Q: The target is small ribosomal subunit protein uS19 from Treponema pallidum: MSRSVKKGPFVDKKLYKRVVEMNKAANQRNKKVIKSYSRCSTIIPEMVGFTISVHNGKSWIPVYITEEFVGHKLGEFSPTRVFRGHSGSDKKVGR

The starting binder is a nanobody, numbered sequentially along its chain: EVQLVESGGGVVQPGGSLRLSCAASGFIFSDHTLYWYRQAAGIERELIASIYVLNFAYYVDSVKGRFTISRDNSENTMYLQMNSLRAEDTGLYYCAADDVFDDSSDLYWGQGTLVTVSS

A: All the structures and binding effects discussed here are predicted by computation, not measured in a laboratory.

Q: The first variant has aspartate in place of the binder's Tyr52, a CDR2 residue that rests against target Tyr16 and Ile44. Which is predicted to bind more strongly, the variant or the starting design?

A: The starting design, by a wide margin, so it remains the running best. The variant has no reliable predicted pose. A short, charged side chain is probably a poor substitute for a ring covering this nonpolar patch.

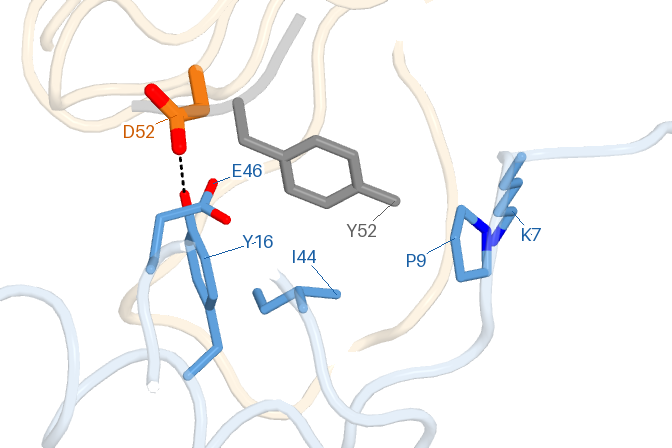
Aspartate in place of binder Tyr52, with the old side chain gray, the new one orange, and target Lys7, Pro9, Tyr16, Ile44 and Glu46 blue. Here and below, any dashes link polar atoms that lie close in one sampled model; the discussion ignores those that don't recur across predictions.

Q: Take methionine in place of Val53 in CDR2 and aspartate in place of Leu107 in CDR3. The valine touches target Tyr16 and Val20, with a backbone hydrogen bond to Tyr16, and the leucine lies against target Lys7. What happens to complex formation?

A: It is predicted to be strongly disfavoured, and no convincing arrangement emerges. Methionine may be too long, or aspartate may lose the leucine's packing, but their effects cannot be separated.

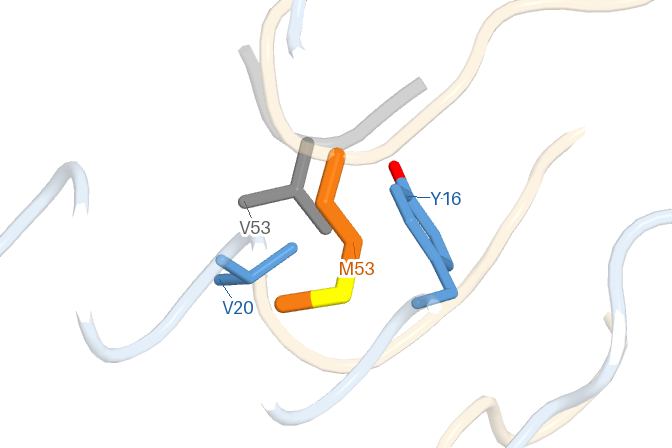
Methionine in place of binder Val53, with target Tyr16 and Val20.

Q: The backbone of Ser105 in CDR3 hydrogen-bonds to target Lys7. Does tryptophan in its place give the target a stronger predicted partner?

A: No, the prediction is a much weaker one. Without a trustworthy pose, the contacts offer no explanation, though such a large ring may not fit where serine does.

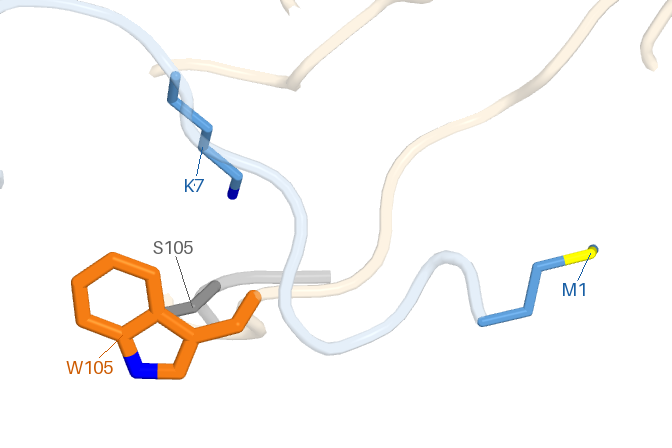
Tryptophan in place of binder Ser105, with target Met1 and Lys7.

Q: Tyr35 in CDR1 touches target Lys7. Phe56 in CDR2 covers target Ile44, Pro45 and Glu46, and its backbone bonds to that glutamate. Does glutamine in place of Tyr35, with histidine in place of Phe56, weaken or strengthen predicted binding?

A: It weakens predicted binding. The glutamine makes no consistent contact, and the histidine loses Ile44 and the backbone bond. New contacts between the binder's framework and target Ser4 suggest a shifted pose. Either polar replacement could be giving up useful aromatic packing.

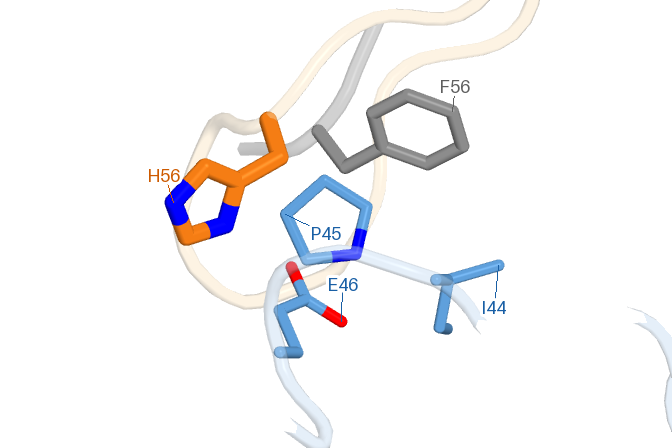
Histidine in place of binder Phe56, with target Ile44, Pro45 and Glu46.

Q: Consider glycine in place of Asn55 in CDR2 and serine in place of Asp102 in CDR3. The old residues make backbone hydrogen bonds to target Glu46 and Lys13, respectively. How does this rank against the running best?

A: The variant is predicted to bind more strongly, and both mutations carry forward. Binder Gly55 keeps the bond to Glu46, whereas Ser102 only grazes Lys13 and nearby Ser104 loses its own bond to that lysine. These contacts do not explain the gain. Glycine might ease the CDR2 turn, but neither mutation is tested alone.

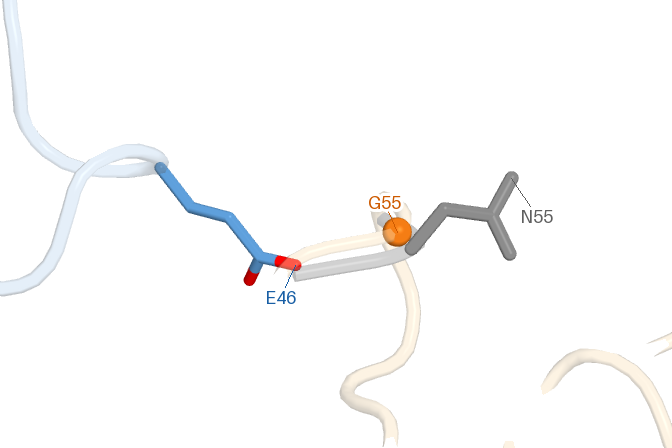
Glycine in place of binder Asn55, with target Glu46.

Q: What is expected for complex formation with methionine in place of Val53 and histidine in place of Phe56? The binder's valine meets target Tyr16 and Val20, and its phenylalanine spans target Ile44 to Glu46.

A: It is predicted to be heavily disfavoured, with no dependable pose. Each mutation has already appeared in an unfavourable pair, and together they may disturb CDR2 packing in two places.

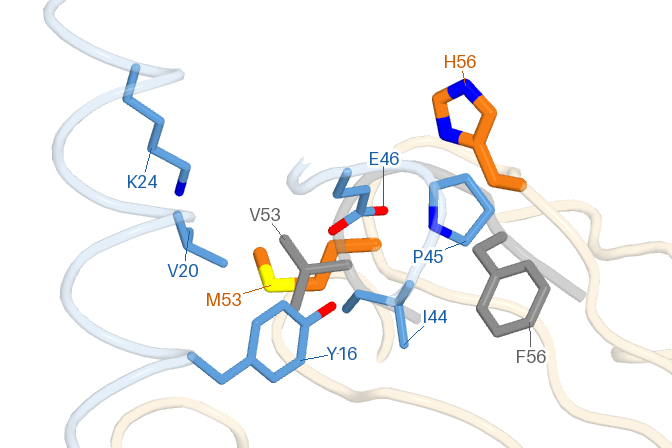
Methionine and histidine in place of binder Val53 and Phe56, with target Tyr16, Val20, Lys24, Ile44, Pro45 and Glu46.

Q: Could aspartate in place of the binder's Ser105, whose backbone bonds to target Lys7, make a stronger predicted partner?

A: No, it is modelled as about equivalent, so serine stays. The backbone bond survives, and binder Ser104 regains its bond to target Lys13. Since aspartate is tolerated and tryptophan is not, size may matter more here than charge.

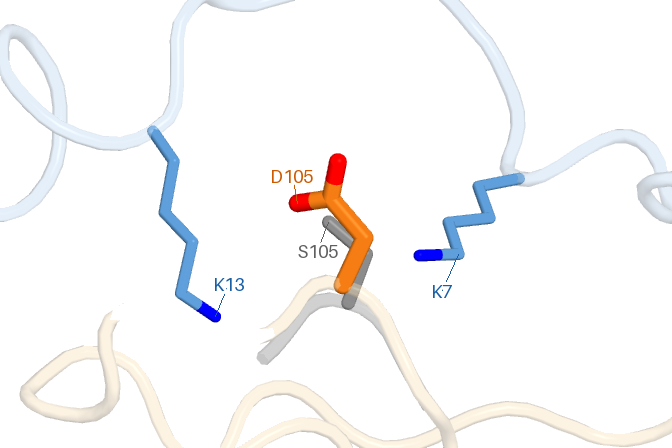
Aspartate in place of binder Ser105, with target Lys7 and Lys13.

Q: Thr33 in CDR1 only brushes target Tyr16, as binder Ser102 does target Lys13. Does isoleucine in place of Thr33, with aspartate back in place of Ser102, weaken or strengthen modelled binding?

A: It slightly strengthens modelled binding, making this the running best. Binder Ile33 sits against Tyr16, and the backbone bonds from Asp102 and Ser104 to target Lys13 return. The small gain could come from added nonpolar contact, the restored bonds, or both.

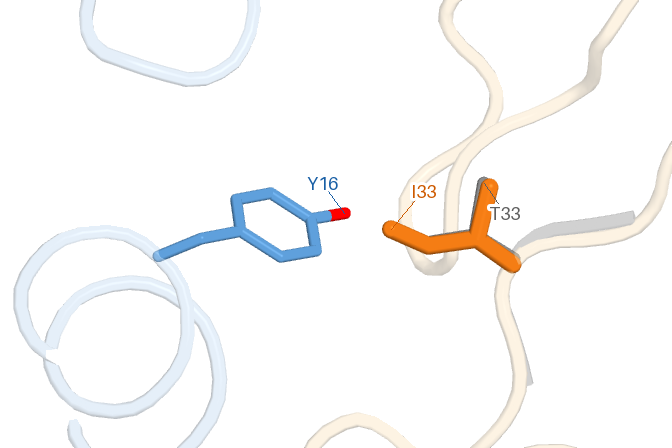
Isoleucine in place of binder Thr33, with target Tyr16.

Q: Now take lysine in place of Val53 and histidine in place of Leu54. The binder's valine contacts target Tyr16 and Val20, while its leucine contacts target Asn23 and Glu46. Which is expected to bind more strongly, this or the running best?

A: The running best is predicted to be far stronger. The variant cannot be placed on the target with confidence. A charge at the valine's nonpolar site is a plausible cause, although histidine may contribute.

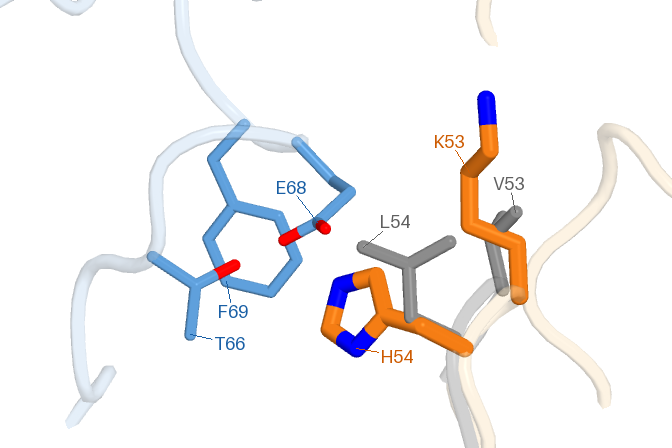
Lysine and histidine in place of binder Val53 and Leu54, with the old binder laid onto the new pose and target Thr66, Glu68 and Phe69 drawn.

Q: Binder Leu54 also makes a backbone bond to target Glu46, besides touching it and Asn23. How should serine in place of Leu54, on its own, affect complex formation?

A: Complex formation is predicted to be disfavoured. Serine keeps that bond and adds another to Glu46, but no longer reaches Asn23. Binder Gly55 and Phe56 also lose their backbone bonds to the glutamate. The new hydrogen bond apparently fails to repay the lost packing and the disturbance to its neighbours.

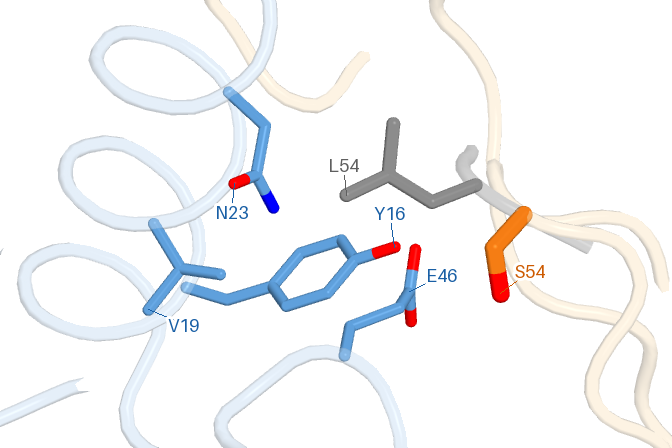
Serine in place of binder Leu54, with target Tyr16, Val19, Asn23 and Glu46.

Q: Does tryptophan in place of the binder's Tyr52, which lies against target Tyr16 and Ile44, give a stronger predicted partner?

A: Yes, it is predicted to be stronger and becomes the running best. Trp52 keeps those contacts and also reaches target Val11, although binder Val100 loses touch with target Val20. The larger ring probably fills this nonpolar patch more fully, consistent with aspartate faring so poorly here.

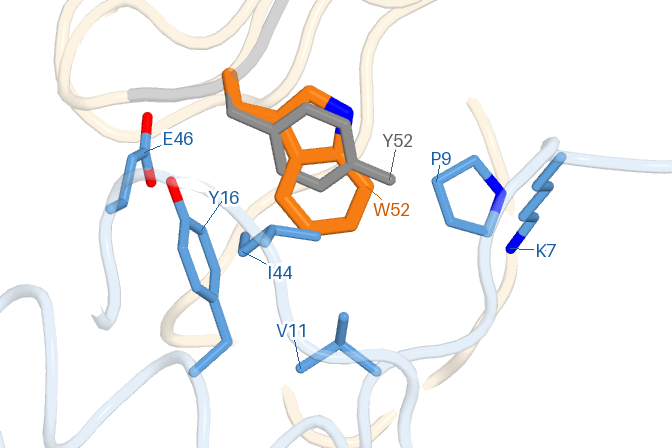
Tryptophan in place of binder Tyr52, with target Lys7, Pro9, Val11, Tyr16, Ile44 and Glu46.

Q: Binder Tyr35 leans on target Lys7, and Phe101 in CDR3 lies along a target helix at Lys17, Val20 and Glu21. Does aspartate in place of Tyr35, with arginine in place of Phe101, weaken or strengthen computed binding?

A: Computed binding weakens. The aspartate hardly reaches Lys7, and the arginine only skims Lys17. Binder Ser105 and Leu107 also lose their hold on target Lys7. Neither new charge forms a salt bridge, which suggests that these sites are better served by rings lying along the target's side chains.

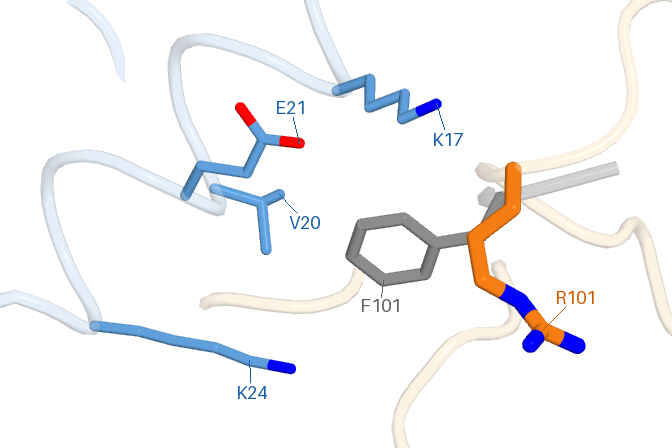
Arginine in place of binder Phe101, with target Lys17, Val20, Glu21 and Lys24.

Q: How does tyrosine in place of Trp52, with proline in place of Val53, rank against the running best? The binder's tryptophan touches target Val11, Tyr16 and Ile44, and its valine touches target Val20 and bonds to Tyr16 through the backbone.

A: The running best is predicted to bind far more strongly, and the variant's pose is uncertain. Earlier designs accommodate Tyr52, so proline is the likelier cause of so large a drop. It restricts the backbone and has no amide hydrogen to donate.

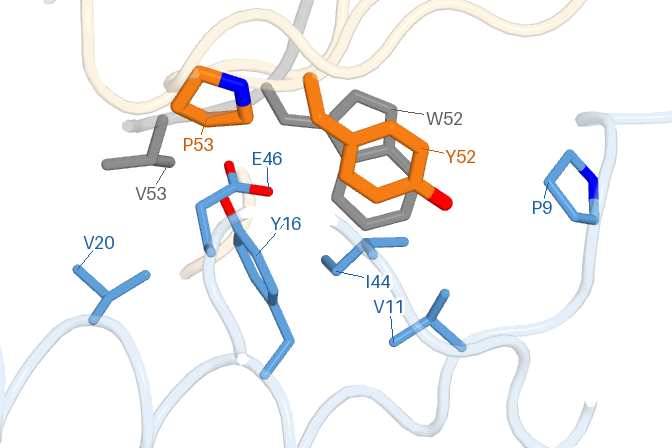
Tyrosine and proline in place of binder Trp52 and Val53, with target Pro9, Val11, Tyr16, Val20, Ile44 and Glu46.

Q: Suppose the binder has tyrosine in place of both Trp52, on target Val11, Tyr16 and Ile44, and Phe101, on target Lys17, Val20 and Glu21. What is the outlook for complex formation?

A: It is predicted to be disfavoured. Tyr52 loses target Val11, Tyr101 loses target Val20, and the binder's framework residues Tyr37 and Trp109 leave target Val5. Giving up tryptophan could account for the decline, so the effect of Tyr101 is unclear.

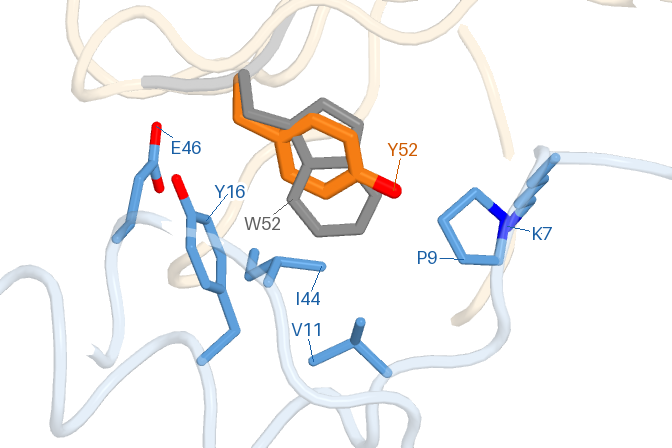
Tyrosine in place of binder Trp52, with target Lys7, Pro9, Val11, Tyr16, Ile44 and Glu46.

Q: Binder Leu54 meets target Asn23 and Glu46, and binder Phe56 covers target Ile44 to Glu46. Would phenylalanine in place of Leu54 and leucine in place of Phe56 make a stronger predicted partner?

A: No, a far weaker one is predicted. Phe54 adds contacts with target Val20 and Lys24, but Leu56 loses Ile44 and the backbone bond to Glu46. Binder Tyr35 and Tyr37 also lose contacts along target Val5 to Lys7. The swap may tilt the binder, gaining local contact at a cost elsewhere.

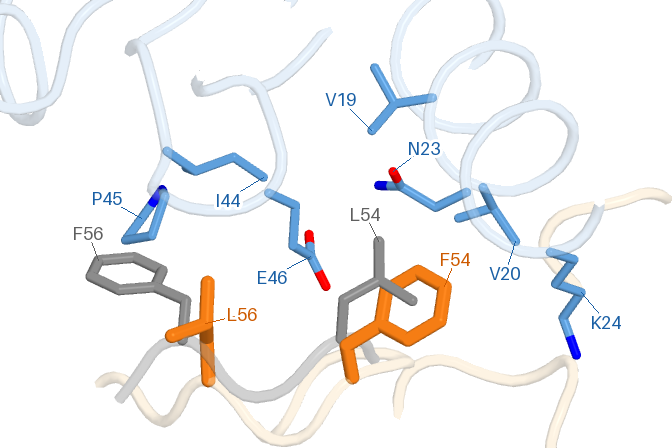
Phenylalanine and leucine in place of binder Leu54 and Phe56, with target Val20, Asn23, Lys24, Ile44, Pro45 and Glu46.

Q: Consider serine in place of Leu54 with aspartate in place of Ser104. The binder's leucine touches target Asn23 and Glu46, and the backbone of its Ser104 bonds to target Lys13. Is binding expected to weaken or strengthen?

A: It is expected to weaken. Ser54 again gains a bond to Glu46 while binder Gly55 and Phe56 lose theirs, and Asp104 scarcely meets Lys13. Ser54 is unfavourable alone, so the aspartate need not be responsible.

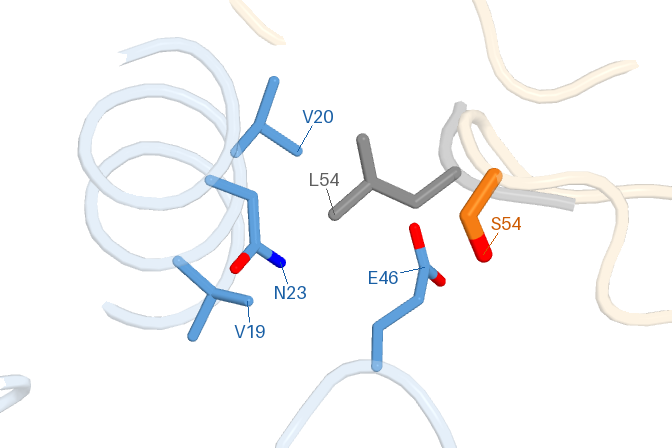
Serine in place of binder Leu54, with target Val19, Val20, Asn23 and Glu46.

Q: Which ranks higher, the running best or a binder with phenylalanine in place of Val53 and tyrosine in place of Phe56? The former position sits on target Tyr16 and Val20, the latter on target Ile44, Pro45 and Glu46.

A: The running best, with much stronger predicted binding. Phe53 keeps its backbone bond to Tyr16 and adds one to Glu46, but its packing moves from Tyr16 toward target Lys24. Binder Tyr56 and Gly55 lose Glu46. Extra bulk at either position may displace the loop.

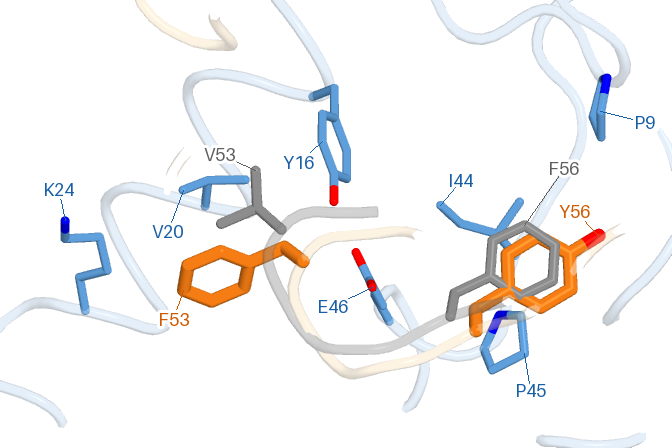
Phenylalanine and tyrosine in place of binder Val53 and Phe56, with target Tyr16, Val20, Lys24, Ile44, Pro45 and Glu46.

Q: Tyr58 in CDR2 lies over target Gly8 and Pro9, and binder Ser104 has its backbone bond to target Lys13. What do isoleucine in place of Tyr58 and lysine in place of Ser104 do to complex formation?

A: They are predicted to disfavour it greatly. The isoleucine retains only Pro9. The lysine keeps the backbone bond, but binder Val100 and Phe101 lose contacts along the target helix. Lost ring coverage or repulsion near Lys13 could each play a part.

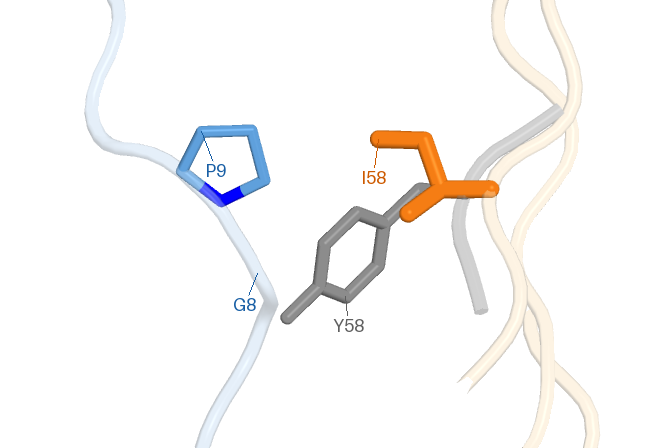
Isoleucine in place of binder Tyr58, with target Gly8 and Pro9.

Q: Asp98 in CDR3 forms salt bridges with target Lys7 and Lys13. Does tryptophan in its place give the target a stronger predicted partner?

A: No, a weaker one is predicted. Tryptophan rests against Lys13, but the salt bridges disappear, as do the backbone bonds from binder Ser104 and Ser105 to those lysines. The new contacts, including a bond from Ser105 to Lys13, seem not to make up for the charge pairing.

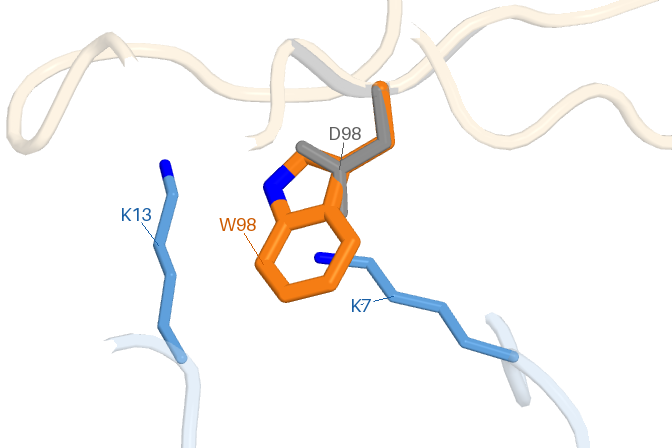
Tryptophan in place of binder Asp98, with target Lys7 and Lys13.

Q: Which design comes out best overall?

A: The one with isoleucine in place of Thr33, tryptophan in place of Tyr52 and glycine in place of Asn55. It is predicted to bind far better than the start, with a confidently modelled interface. Its sequence is: EVQLVESGGGVVQPGGSLRLSCAASGFIFSDHILYWYRQAAGIERELIASIWVLGFAYYVDSVKGRFTISRDNSENTMYLQMNSLRAEDTGLYYCAADDVFDDSSDLYWGQGTLVTVSS

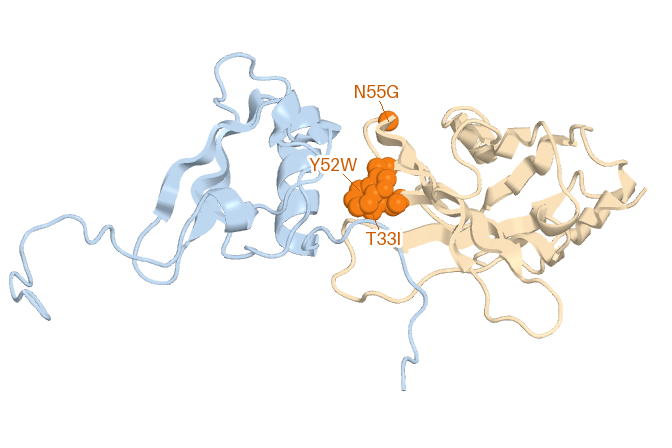
The whole final complex, with the target pale blue, the binder pale orange and the side chains that differ from the start as orange spheres.

Q: What does this target want from a binder?

A: The predictions favour a closely fitted, largely nonpolar CDR2. The clearest preference is a large aromatic at binder position 52, with tryptophan covering target Val11, Tyr16 and Ile44. Beside it, they favour compact Val53 against target Tyr16 and Val20, Leu54 reaching target Asn23, and Phe56 over target Ile44 and Pro45, while the backbone of positions 54 to 56 holds target Glu46. Binder Gly55 and Ile33 suit this arrangement, though the evidence for them, as for Val53 and Phe56, comes from paired mutations.

Elsewhere they favour an acidic binder residue 98 between target Lys7 and Lys13, a small residue at 105 and, less certainly, the rings of Tyr35, Tyr58 and Phe101. They argue against trading packing residues for charged or small polar ones, putting bulk or proline at 53, and adding contacts at the expense of the backbone bonds to target Glu46.